User: What surface does this nanobody cover on its target, a bacterial carboxymuconolactone decarboxylase-like domain-containing protein?

Target: MPYNYKKQNGELMSVMSQGEKFIHQSPVNDELSALIKLLISKINGCHYCVDIHKKELKELGVTQMKIDEVLSFRHLDLFTDQEKVTLEFAEMLNSIKDFKKFEIIDRLKSFYDEEQIIDLVFVVNQINGWNRLNIISDRL

Starting nanobody: EVQLVESGGGLVQAGGSLRLFCAASGFTVSDYSMAWLRQAPGKRREWVALIYKSGKTFYADSVKDRFTISRDNAKNTVSLQMNSLKPEDTAIYFCARRGPARYDLWGQGTQVTVSS

Predicted complex (target, then binder):
């Protein structure tokens, strides 16, 4: 029987689920959180996660065009200025060893205080955790 | 030792107002982000309002412009003023302290019932 961490490691799932509840019970907008998760899942190549977060965005009422174009967020008026800077930050943070241009934090402060920025970091942490778990589990 | 105690819940007619209080002991409320959450019958617990350590406040869309979270540092309390109450606001209301990656301290909750 293939290993399925979601069924066979309930404590791990409980930890990951607590992180999701924390995001959901925070000022981080559900649509914005799902956009970050979709973007990062596409960048990391987690096909399962991409499908989940596309469905999530559809259920939130986001247009198919905005969902399909998330990788092009910088160039499209479909995304607000706040969404653009947030998605740029998430993309940069996802490649943490290459994160050298901290001026983006000043741009974030136009929209967020420090505690909100940390909540956004936590969203990126959560989706990276899910992406890594699912990508590796598919190879076991 | 370290605890949160809610009070001020009750029965109120739609359109009415209530003010909830959360008394903290064993820690200073201004050192943490504090929140109100609620749980309606048969529903998941949902976030209602948050006050960050900085004093900046945020609200769920369903209560925005009707509810106000505030902090009294001298009394070590957090409160929730609830105006223009609707039957949909009926729930157990919880005060909670925000920790890293989770709410790490909860009150017992106070019932708010809004009748039509």

Advisor: It covers two stretches of helix and loop, F22 to P27 and D113 to F122, which mix nonpolar side chains with the acidic D113, E115 and D119. The nanobody's framework meets the first, CDR2 mainly the second, and CDR3 both. Numbering is sequential along each chain, not by an antibody scheme. All structures and outcomes here are computed, not measured, and real binding may differ.

User: What do Y52S and F58Y in CDR2 do, with A101L in CDR3?

Advisor: Predicted binding is greatly reduced. In the parent sequence, Y52 hydrogen-bonds to the target's D119, F58 rests on its P27 and Q116, and A101 touches its F122. The mutant has no reliable placement, and no single mutation can be blamed.

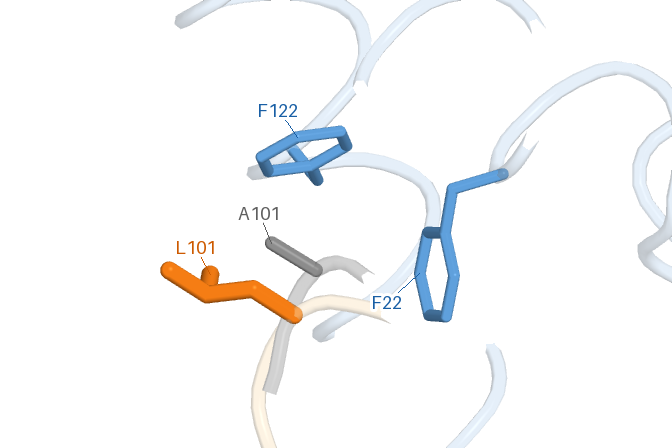
A101L near target F22 and F122, overlaid on the parent's pose, with the old side chain gray, the new one orange and target residues blue. Only one of the repeated predictions is pictured each time, with dashes for its possible hydrogen bonds; some don't hold up in repeat predictions, and the text doesn't count them.

User: What about S33T in CDR1, with S54L and F58G?

Advisor: This design scores far below the parent sequence. S33 donates a hydrogen bond to the target's E115, while S54 only grazes that area. Crowding there or losing the F58 ring could explain why its position becomes uncertain.

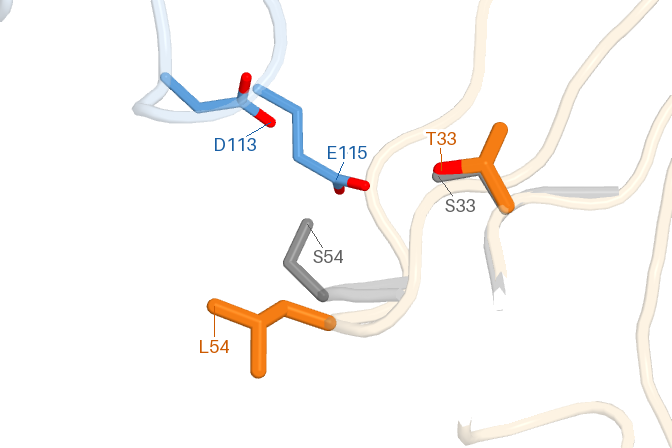
S54L and S33T near target D113 and E115, overlaid on the parent's pose.

User: And L50H, Y52N and R102S?

Advisor: Predicted binding is improved, making this the parent sequence. In CDR2, H50 keeps leucine's contact with the target's P27, adds Q116 and hydrogen-bonds to D113. N52 also bonds to D113, giving up tyrosine's broader contacts. In CDR3, S102 sits against the target's F22, which arginine only brushed.

The nanobody shifts, losing backbone hydrogen bonds from R45 and K53 while its R44 gains a bond to the target's H24. Paired donors plausibly suit the D113 carboxylate, though the mutations share the credit.

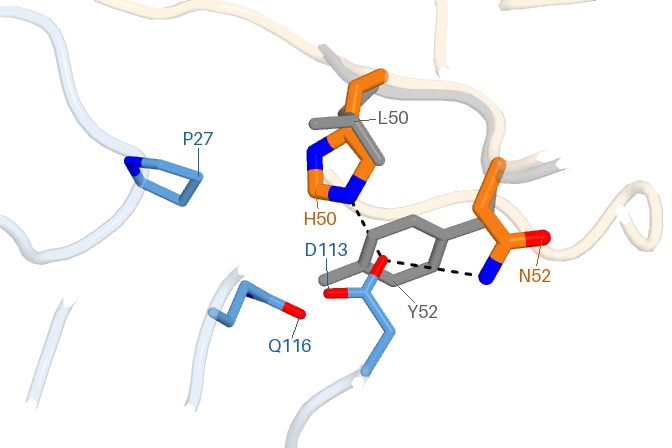
Y52N and L50H near target P27, D113 and Q116, with the old binder overlaid on the new pose.

User: Does D31S in CDR1 matter?

Advisor: Predicted binding is essentially unchanged. Neither side chain makes lasting contact with the target, and the parent sequence keeps D31.

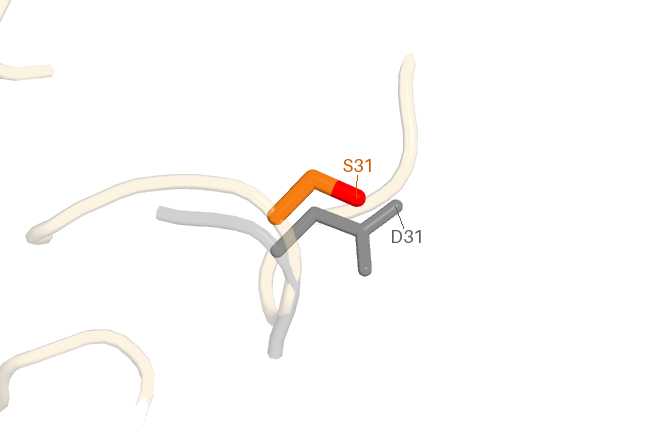
D31S, with no target residue close enough to draw.

User: What does F58Y do alone?

Advisor: Computed binding goes down sharply. F58 lies against the target's D113 and Q116, but with tyrosine the nanobody shifts and this position loses steady contact. The added hydroxyl may be awkward to accommodate.

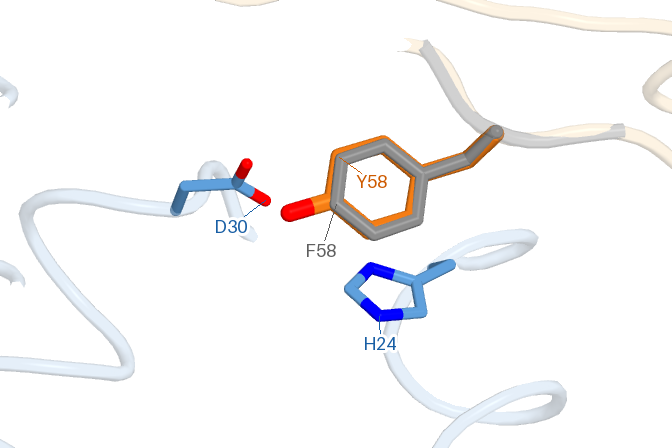
F58Y with target H24 and D30, the old binder overlaid on the new pose.

User: How does S33N fare?

Advisor: It comes out far behind in the prediction, with no dependable binding arrangement. Asparagine can also donate a hydrogen bond, but may be too large to reproduce serine's bond to the target's E115.

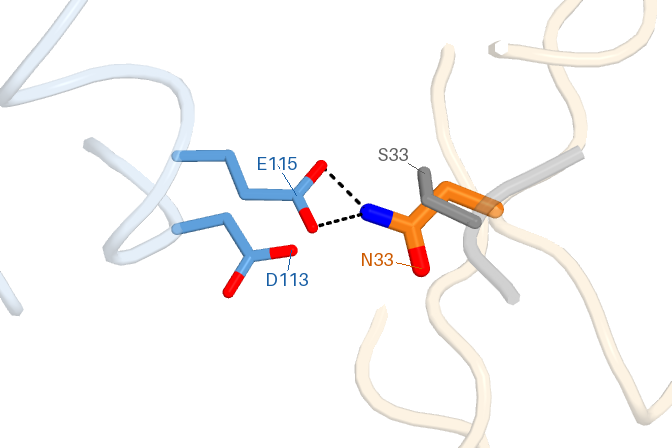
S33N near target D113 and E115.

User: What about H50L, N52T and F58Y together?

Advisor: They are expected to reduce affinity greatly, and the complex is poorly defined. They replace both donors to the target's D113, but F58Y is damaging alone, so the cost of the other mutations is unclear.

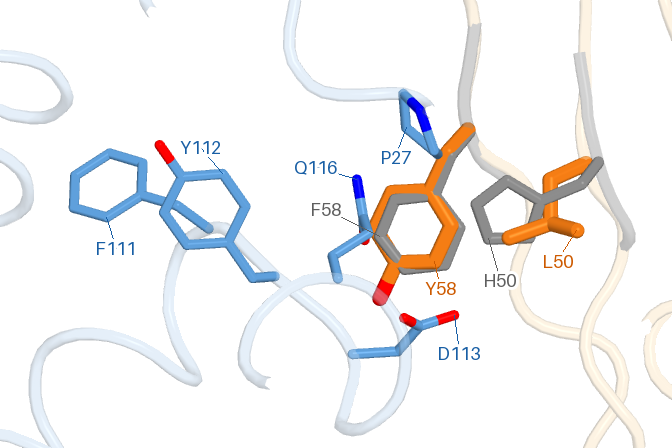
F58Y and H50L near target P27, F111, Y112, D113 and Q116, overlaid on the parent's pose.

User: And R98Y in CDR3?

Advisor: Predicted binding falls steeply. R98 touches the target's F22 and E115 and forms a salt bridge with D119. Neutral tyrosine cannot supply that charge pairing, which may be why the design finds no clear placement.

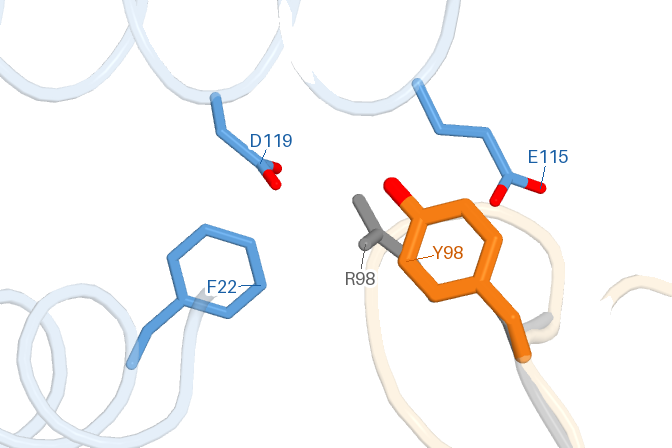
R98Y near target F22, E115 and D119, overlaid on the parent's pose.

User: What happens with S102R?

Advisor: Restoring arginine scores far below the parent sequence. Both side chains touch the target's F22, though the nanobody's R45 loses contact with target Q25. That hardly explains so large a drop, but it suggests serine contributes to the earlier gain.

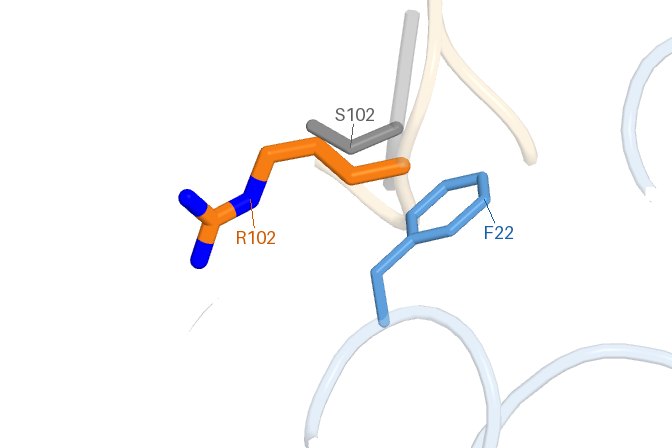
S102R beside target F22.

User: How about S33H, F58Y and Y103F?

Advisor: Computed binding goes down a long way, and the pose is uncertain. S33H enlarges the partner of the target's E115, while Y103F removes the hydroxyl from a CDR3 residue that hydrogen-bonds to the target's Q25 backbone. With F58Y present, neither effect can be separated.

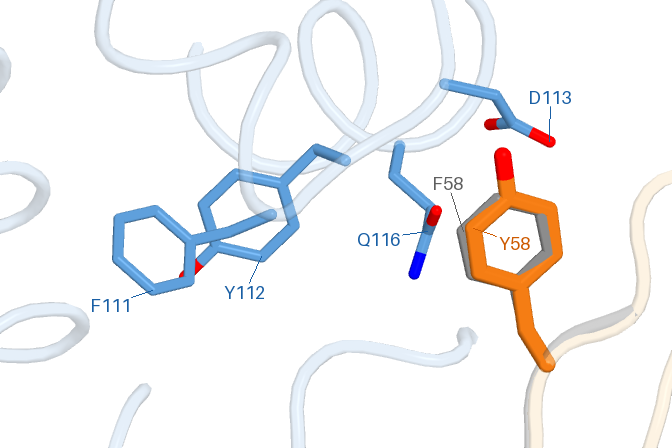
F58Y near target F111, Y112, D113 and Q116, overlaid on the parent's pose.

User: What does G99F in CDR3 do?

Advisor: It is expected to enhance affinity greatly, and joins the parent sequence. Neither glycine nor phenylalanine steadily touches the target, but their neighbors gain: R98 reaches the target's P27 and forms a salt bridge with E115, which P100 now also touches. Replacing flexible glycine may hold the loop in a shape that presents those residues better.

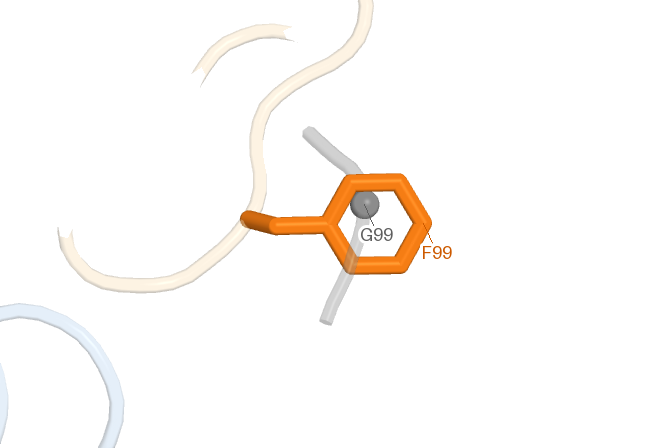
G99F, with no target residue close enough to draw.

User: And F58T?

Advisor: Predicted binding is strongly reduced. F58 now spans the target's Y112, D113 and Q116, whereas threonine offers only a hydrogen bond to Q116. The nanobody's H50 loses its bond to target D113, and its R45, though bonding to target Q25, approaches the like-charged K21. The ring seems to support the surrounding contacts.

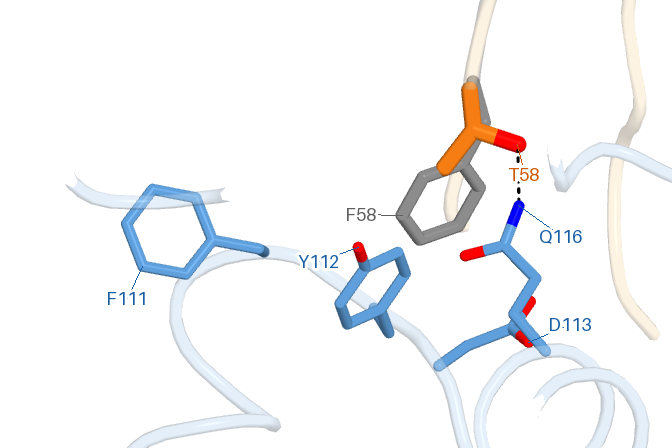
F58T near target F111, Y112, D113 and Q116.

User: What is the effect of N52R?

Advisor: The design comes out far behind in the prediction and cannot be placed reliably. A positive charge might seem suited to this acidic patch, but arginine's length may prevent it from replacing asparagine's close hydrogen bond to the target's D113.

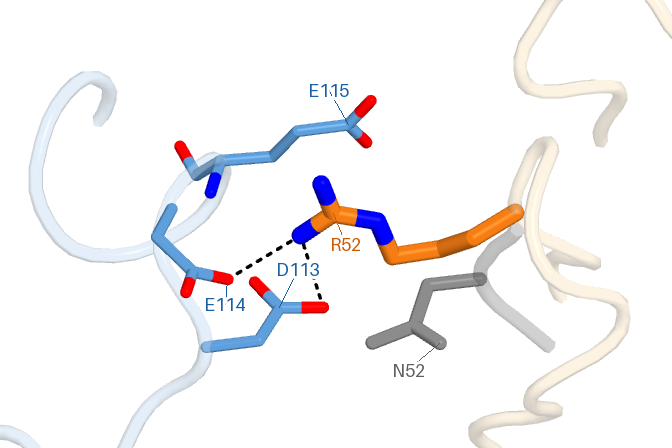
N52R near target D113, E114 and E115.

User: What about F58N, P100G and Y103P?

Advisor: This design scores far below the parent sequence, with no settled pose. It removes the F58 ring, the proline against the target's E115 and I118, and the tyrosine holding target Q25. Adding glycine and moving proline could also reshape CDR3.

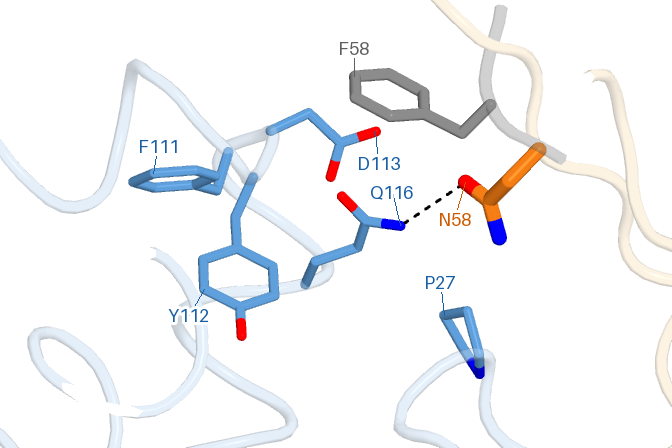
F58N near target P27, F111, Y112, D113 and Q116.

User: And R98V?

Advisor: Computed binding drops heavily, and the docking is uncertain. Short, neutral valine cannot make arginine's salt bridges to the target's E115 and D119. As with tyrosine, the missing charge is a likely cause.

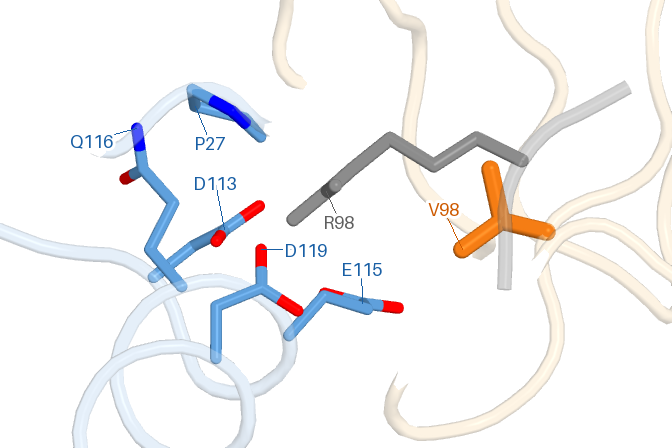
R98V near target P27, D113, E115, Q116 and D119.

User: How do H50L, P100F and S102R fare?

Advisor: They are expected to reduce affinity substantially. L50 keeps only the target's P27, and as the nanobody shifts, its N52 and F58 also lose target D113. F100 trades proline's nonpolar contacts for a backbone hydrogen bond to target E115, and R102 makes no steady contact. New framework contacts with the target's H24, Q25 and N29 apparently do not compensate.

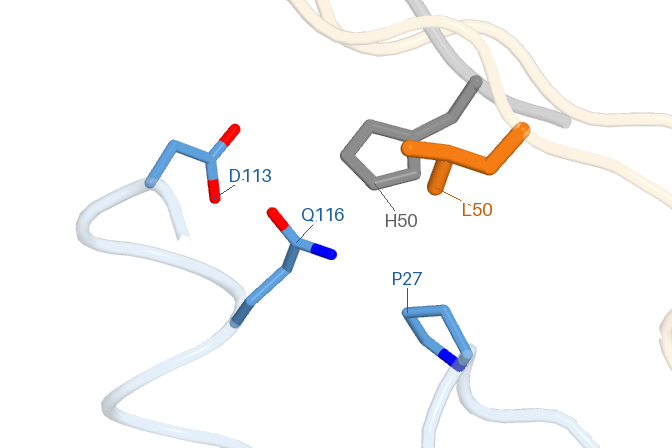
H50L near target P27, D113 and Q116.

User: What about K53R, F58Y and A101L?

Advisor: Predicted binding is much reduced, although the mutated positions keep their contacts. Position 53 stays clear of the target, Y58 still covers its Y112, D113 and Q116, and L101 still meets its D119 and F122. However, framework residues L37, R45 and W106 all lose target Q25. The added bulk may disturb how the nanobody sits, but the responsible mutation is unknown.

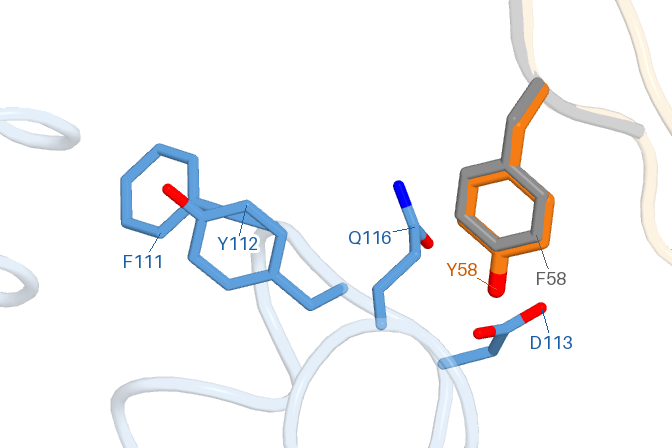
F58Y near target F111, Y112, D113 and Q116.

User: Which design is best overall?

Advisor: The one carrying L50H, Y52N, G99F and R102S scores far above the starting nanobody, with a confidently predicted interface.

Final nanobody: EVQLVESGGGLVQAGGSLRLFCAASGFTVSDYSMAWLRQAPGKRREWVAHINKSGKTFYADSVKDRFTISRDNAKNTVSLQMNSLKPEDTAIYFCARRFPASYDLWGQGTQVTVSS

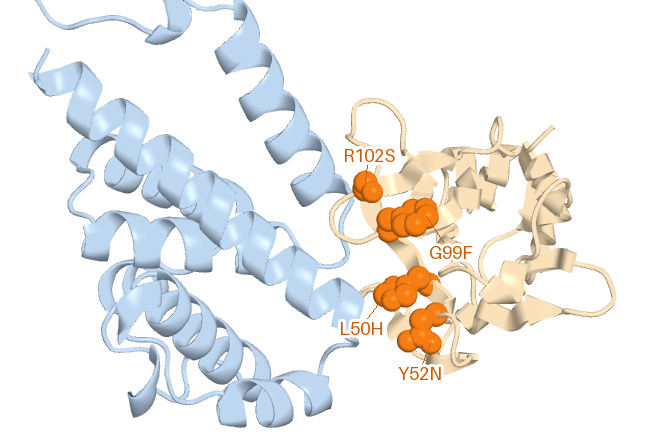
The final complex, with the target pale blue, the binder pale orange and side chains that differ from the start as orange spheres.

User: What does this target want from a binder?

Advisor: The predictions favor specific partners for its acidic residues: arginine at binder position 98 for E115 and D119, a small serine at 33 for E115, and the donors H50 and N52 for D113. They favor phenylalanine at 58 across the target's Y112, D113 and Q116, and serine at 102 near its F22. Phenylalanine at 99 appears to help indirectly.

The best design also sets P100 and A101 against the target's I118 and F122, surrounds target Q25 with Y103 and framework residues, and pairs R44 with target H24 and D30, though none of these binder residues is varied alone.

The changes to avoid, according to the predictions, are larger side chains at 33, arginine at 52 or 102, loss of the charge at 98, and replacement of F58, even by tyrosine.